Researcher: Which surface of the target, the mRNA interferase RelE/StbE from a Methanofollis species, does this 66-residue minibinder cover?

Target: MIWRIVITPGAERDFTRFQLHEKQRIKNRLYQLAEEPHPRRHLKKLKGHQDSPLYSLRVGRFRILLALEDDTLVIIVIEIGDRRNIYKSY

Starting binder: MIGEKNGFKIDVDNGKIGEPPDATDEETDEFLDIYYSFVSKKYPDKKISELTDEEMKKAALEFLKQ

Structure prediction before any mutation:
Amino acid sequence: MIWRIVITPGAERDFTRFQLHEKQRIKNRLYQLAEEPHPRRHLKKLKGHQDSPLYSLRVGRFRILLALEDDTLVIIVIEIGDRRNIYKSY
Amino acid sequence: MIGEKNGFKIDVDNGKIGEPPDATDEETDEFLDIYYSFVSKKYPDKKISELTDEEMKKAALEFLKQ
């Protein structure tokens, strides 16, 4: 594994709301990304964050917001969004 | 608290963005860019990944006021 996955407290809370198979699908994609020598090739960079770039990744209906720390080779999961309405999401 | 801006829901207490059902991936990424750029400008000495829950909540509330 080239990169290490770190999940923020906010993203951990997002995970508690998902079904087990949904969590596993997201985690599997993140592990695949962590095995990549150049994970940015699979990510979309958000334009307004030149000093601390943020990236988006899509896994089915989920949208994952990431930060990358090159010095320590860490992929940080910041938020996991669900295309369902957030006030209906449980 | 859930607010709304540009058709997107913002769950302030849980730090979540809710996209409209018909939003494209490009529209959603554009909104995320706008929102997190605002957050970064509010806390210019910190990375987004370093913000506390309270800092994120405060930024979300301010974003909804503009």

Modeller: It covers a face of the target's strands, with neighbouring loops and part of a helix. There the target offers basic R58, R63 and R83, hydrophobic L46, L54 and L65, and acidic D14 and E79. All structures and binding effects here are computational predictions, not measurements.

Researcher: How would you characterise the impact of the binder mutation L32F on the bound state?

Modeller: The bound state is predicted to be destabilised. In the binder's first helix, leucine lies against target R63, whereas phenylalanine meets L65. Binder I17 also loses its backbone hydrogen bond to R63, so the rigid ring may fit awkwardly. The starting design remains the baseline.

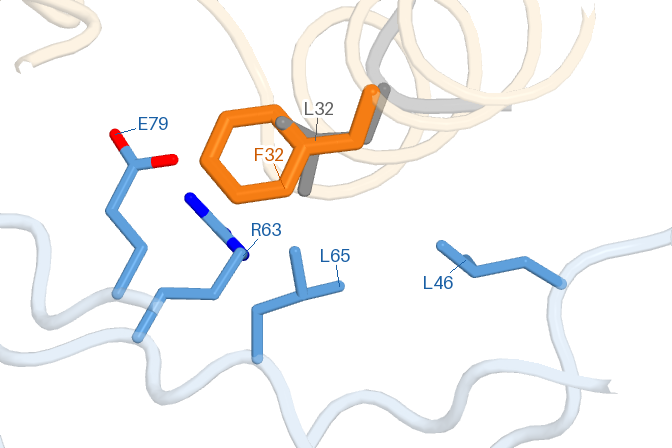
L32F among target L46, R63, L65 and E79, with the old side chain gray, the new one orange and target residues blue. Only one of the repeated predictions is pictured each time, with dashes for its possible hydrogen bonds; the text counts only contacts that most of the models share.

Researcher: Does K9Y/D11Y/K16R/T24S reduce binding?

Modeller: No, predicted binding increases, and this becomes the baseline. In the binder's third strand, R16 keeps lysine's salt bridge to target D14, lies against E79, and hydrogen-bonds to the backbone of G10 and I78 instead of I80. Arginine's broad tip suits such multiple bonds. In the second strand, Y11 gains contact with target Y90, while Y9 keeps I86 but loses Y87. Loop position 24 has no steady partner either way. No single mutation can claim the gain.

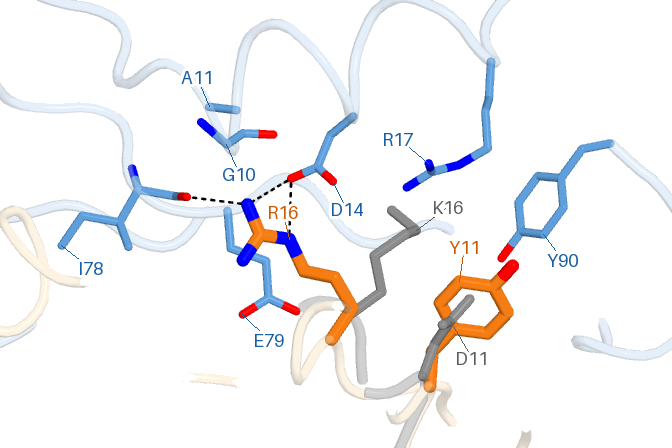
K16R and D11Y with target G10, D14, I78, E79 and Y90.

Researcher: Explain what I17V/E19H/A23L/I48D does to binding.

Modeller: It greatly impairs predicted binding, leaving no reliable pose. In the baseline, binder loop residue E19 pairs with target R58, R63 and R83, and binder I48 rests on target L54 and I78. Removing the first charge and putting an acid on that hydrophobic patch could both be costly.

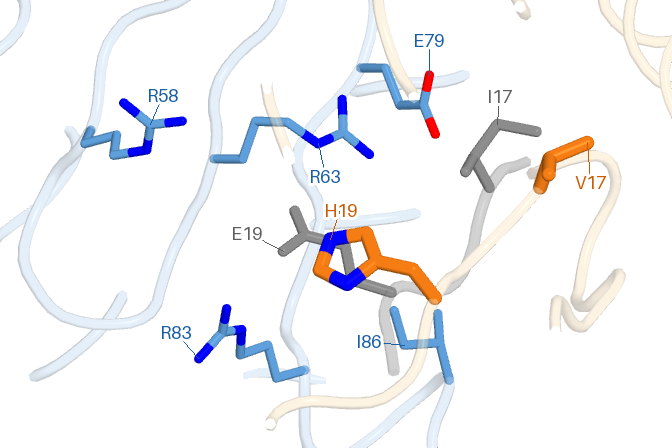
E19H and I17V near target R58, R63, E79 and R83.

Researcher: Is Y9I/E19Y/D25Y/D29M a poorer binder than the baseline?

Modeller: Yes, it is predicted to be poorer, and it docks differently. Three binder acids that paired with target arginines are gone. Y19 now meets target L54, L65 and I78, Y25 and M29 reach I76, and I9 touches Y90. The acids probably help set the binder's orientation.

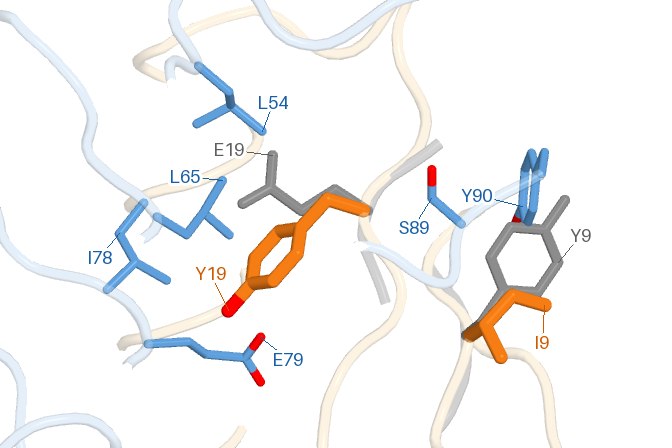
E19Y and Y9I near target L54, L65, I78 and Y90, with the old binder laid onto the new pose.

Researcher: Tell me plainly whether L32M helps or harms binding.

Modeller: It helps in the prediction, and joins the baseline. Methionine keeps leucine's contact with target R63 and adds L46. Its flexible, unbranched chain seems to fit where phenylalanine's ring does not.

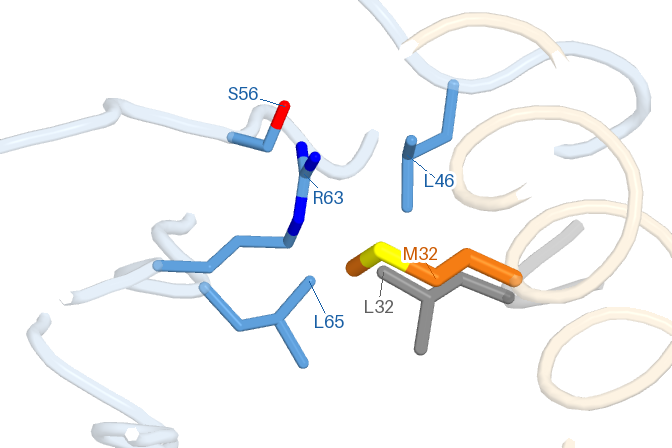
L32M among target L46, S56, R63 and L65.

Researcher: What is the net effect of A23R/D33S/I48V?

Modeller: A net gain in computed binding, so all three carry forward. In the binder's first helix, S33 keeps aspartate's contacts with target L46 and K47, including a hydrogen bond to the K47 backbone. V48 still rests on target L54, and R23 only grazes R83. Binder M32 also reaches target L65, but these small shifts do not single out a cause.

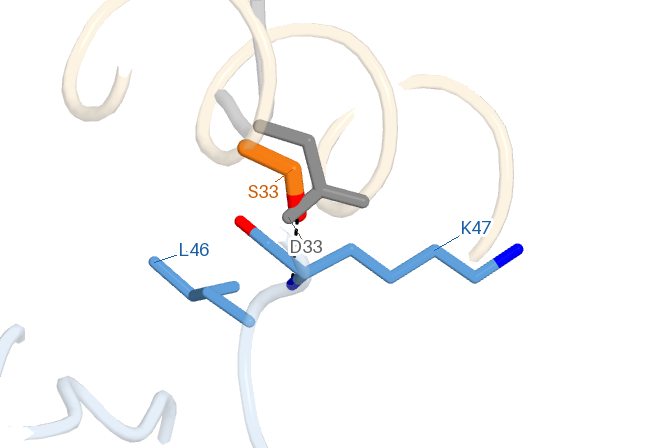
D33S beside target L46 and K47.

Researcher: How does Y9R/Y11S/R23K/D29R affect the bound state?

Modeller: The modelled complex is strongly destabilised. Binder R9 trades target I86 for Y87, S11 loses Y90, and K23 stays peripheral. R29 gives up aspartate's hydrogen bond to target S56 and lies against K44 and L46. Extra positive charge near this basic surface is a plausible penalty.

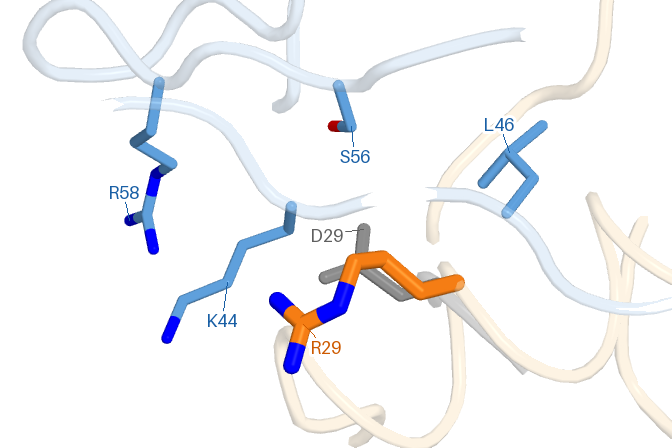
D29R near target K44, L46, S56 and R58.

Researcher: Does D25Q/K41M/P44Y reduce binding?

Modeller: Yes, predicted binding falls sharply. In the binder's first helix, neutral Q25 still touches target R58 but cannot make aspartate's salt bridges to R58 and R83. Position 41 still meets target H49, and 44 still grazes D51. The lost charge is the likeliest cause, though it is not isolated.

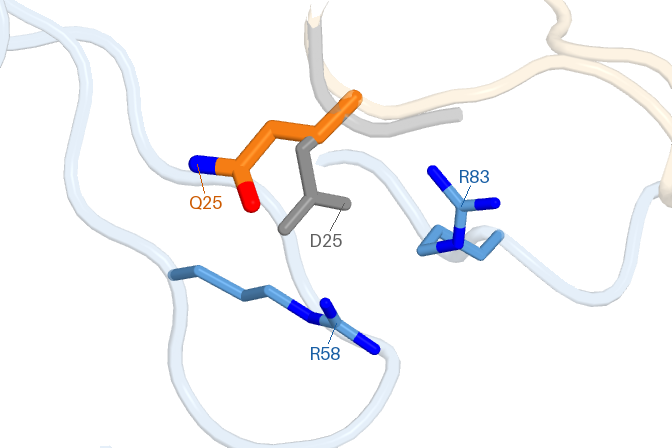
D25Q beside target R58 and R83.

Researcher: Explain what R16E does to binding.

Modeller: It severely impairs predicted binding, and no trustworthy pose emerges. Glutamate cannot donate arginine's hydrogen bonds to the target backbone, and would probably be repelled by target D14 and E79. As a lone mutation, it shows how much the prediction depends on this position.

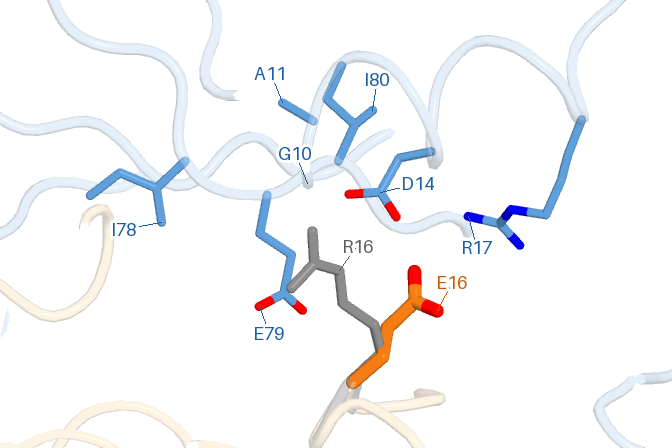
R16E near target G10, D14, I78 and E79, with the variant laid onto the earlier pose.

Researcher: Is E19M/D25E/Y36N a poorer binder than the baseline?

Modeller: Yes, far poorer by prediction, with no dependable pose. Methionine removes the charge facing the target's arginines, while E25 keeps its charge on a longer chain. In the binder's first helix, Y36 covers target L54 and L65 and hydrogen-bonds to E79, a span asparagine is probably too short to match.

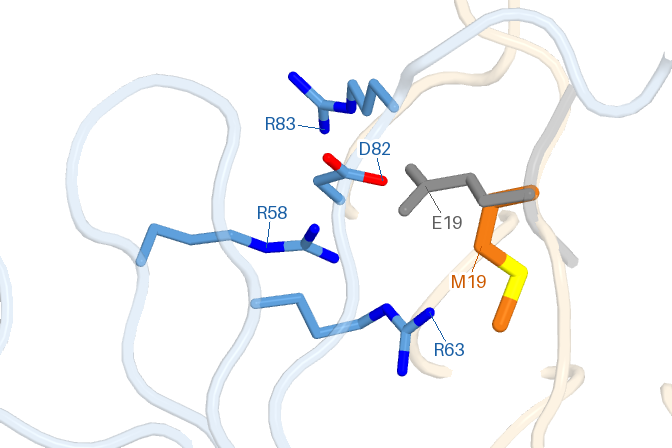
E19M near target R58, R63 and R83, with the variant laid onto the earlier pose.

Researcher: Does R23Y help or harm binding?

Modeller: It harms predicted binding. Both side chains at this binder loop position only brush target R83, so the contacts do not explain the loss.

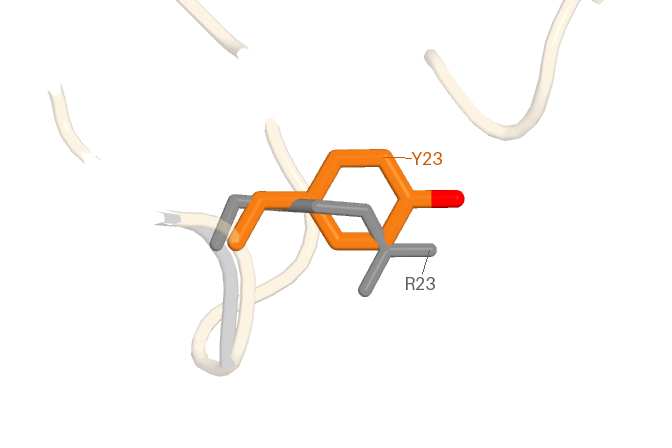
R23Y, with no target residue close enough to be drawn.

Researcher: What is the net effect of Y11V/R16K/M32Y?

Modeller: A large net loss in computed binding. Binder V11 loses target Y90. K16 stays near target D14 and E79 but lacks arginine's salt bridge and backbone bonds, and sits close to positive R17. Y32 keeps target L46 and R63 but loses L65. Any of these could contribute.

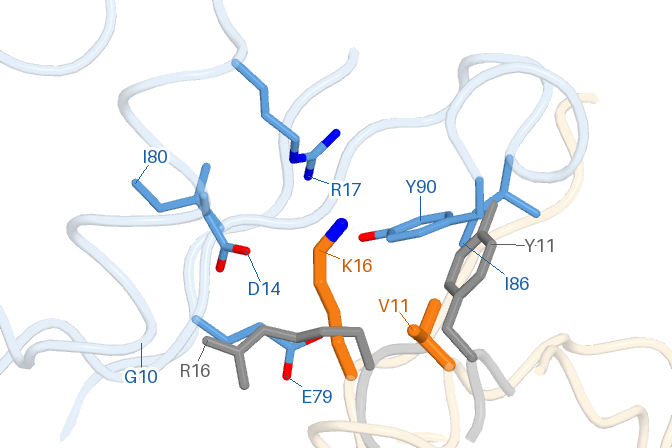
R16K and Y11V with target G10, D14, R17, E79 and Y90.

Researcher: How would you characterise the impact of M32Q/Y36L/K41M/V48P on the bound state?

Modeller: It is predicted to be greatly destabilised. Binder Q32 hydrogen-bonds to target R63 but gives up L46 and L65. L36 keeps the contacts with target L54 and L65 yet has no hydroxyl for E79. M41 leaves target H49, while P48 stays on L54. The helix appears to lose both hydrophobic cover and a polar anchor.

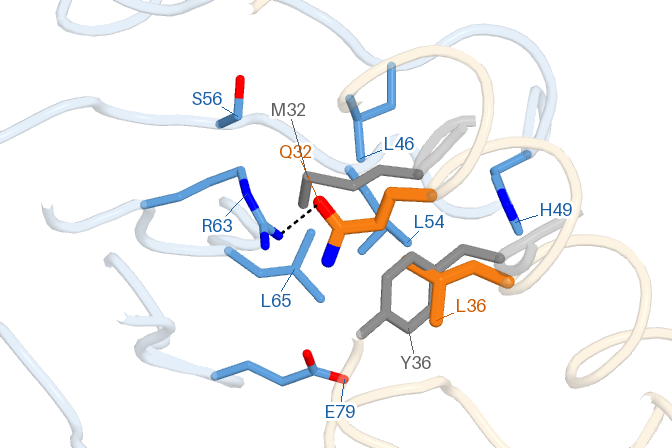
Y36L and M32Q among target L46, L54, R63, L65 and E79.

Researcher: Does Y11R/R16K/E19F/S33D reduce binding?

Modeller: Yes, heavily, according to the prediction. Binder R11 loses target Y90, and both it and K16 sit near positive target R17. K16 keeps its bonds to target D14 and G10 but loses I78. F19 lies against target R63 and R83 without salt bridges, and D33 matches serine's contacts. Poorer charge pairing may explain much of the loss.

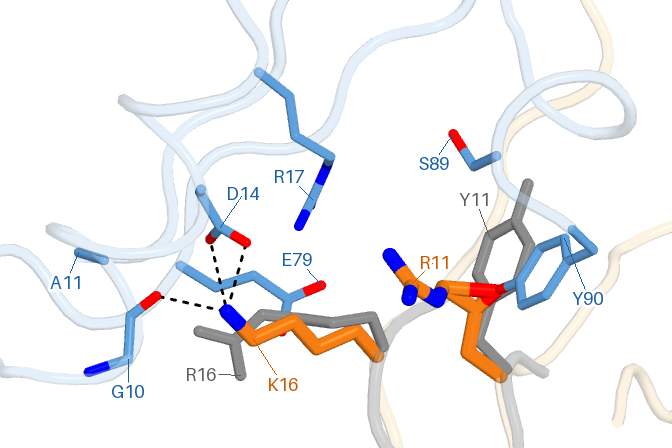
R16K and Y11R with target G10, D14, R17 and Y90.

Researcher: Explain what M1F/Y11L/I17F/E19N does to binding.

Modeller: It markedly impairs modelled binding. Binder N19 touches target R83 but loses the salt bridges, and L11 loses Y90. The backbone hydrogen bond from position 17 moves from target R63 to E79, while position 1 has no steady partner. This fits a need for an acid at 19, without proving it.

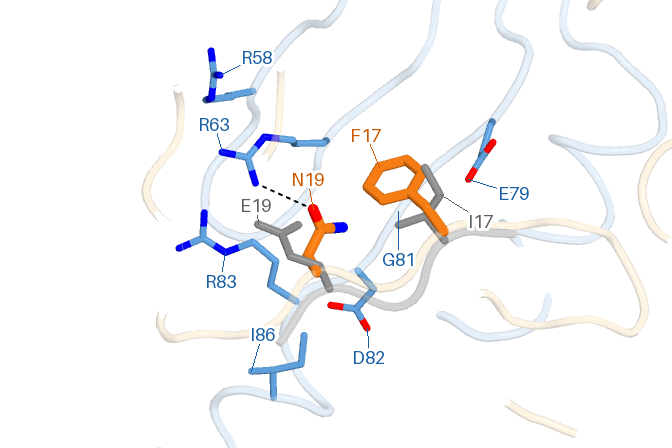
E19N and I17F near target R58, R63, E79 and R83.

Researcher: Is Y11N a poorer binder than the baseline?

Modeller: Yes, it is expected to be poorer. Asparagine scarcely reaches target Y90, and binder E19 loses its salt bridge to R58. This single mutation suggests that tyrosine's broad ring makes a useful contact.

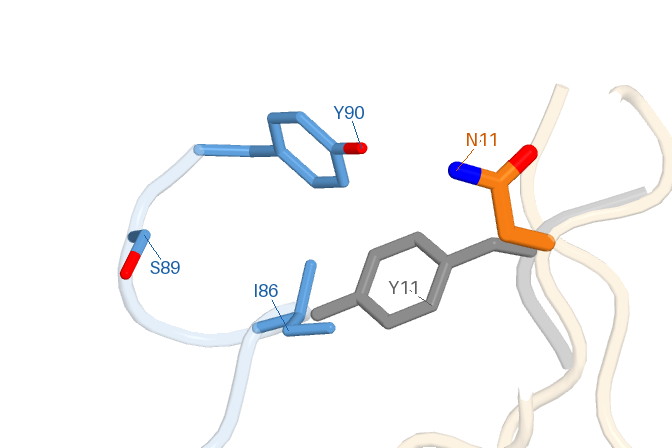
Y11N near target I86, S89 and Y90.

Researcher: Tell me plainly whether R16H/M32W/S33D/Y43N helps or harms binding.

Modeller: It harms predicted binding badly, and the pose is unresolved. Histidine lacks arginine's reach and reliable charge for target D14, and tryptophan may crowd the space by L46, R63 and L65. Aspartate at 33 is tolerated in earlier baselines, and binder Y43 only skims target D51, so those mutations seem less likely causes.

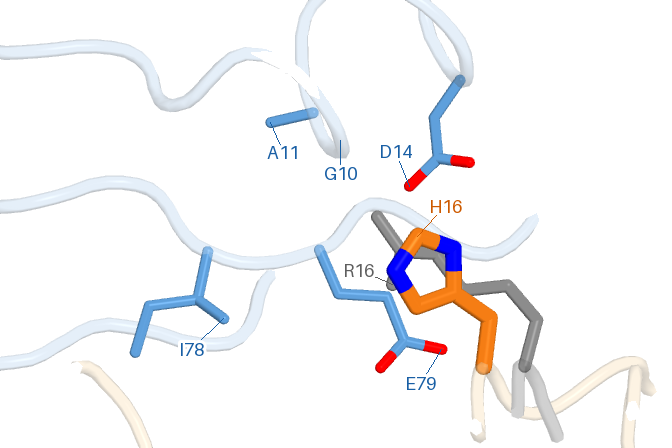
R16H near target G10, D14, I78 and E79.

Researcher: Which design is best overall?

Modeller: The baseline from the sixth step, predicted to bind far better than the start and with a confidently modelled interface. It carries K9Y/D11Y/K16R/A23R/T24S/L32M/D33S/I48V.

Final binder: MIGEKNGFYIYVDNGRIGEPPDRSDEETDEFMSIYYSFVSKKYPDKKVSELTDEEMKKAALEFLKQ

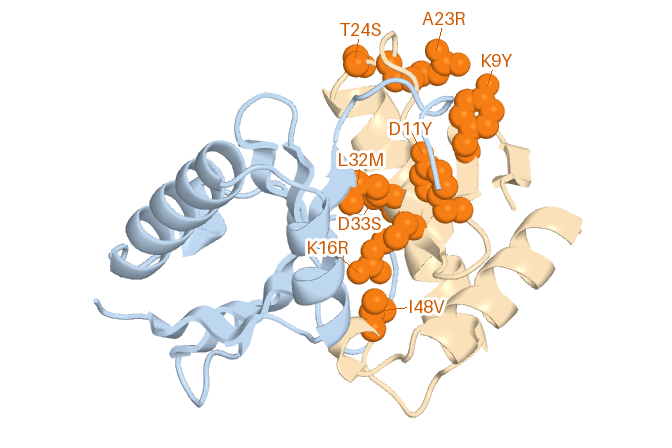
The final complex, with the target pale blue, the binder pale orange and side chains that differ from the start as orange spheres.

Researcher: What does this target want from a binder?

Modeller: The predictions favor charge matched to each patch: arginine at binder position 16 for target D14 and the nearby backbone, and acids at 19 and 25 for the cluster of R58, R63 and R83. They favor flexible methionine at 32 against target L46, R63 and L65, tyrosine at 11 against Y90, and tyrosine at 36 spanning L54, L65 and E79. Single mutations support the choices at 11, 16 and 32, as well as arginine over tyrosine at 23, while the rest are inferred from combined changes.

They disfavor an acid at 16, rings at 32 and a small side chain at 11. Less directly, they argue against neutralising 19 or 25, or placing positive charge at 11 or 29, close to the target's own basic residues.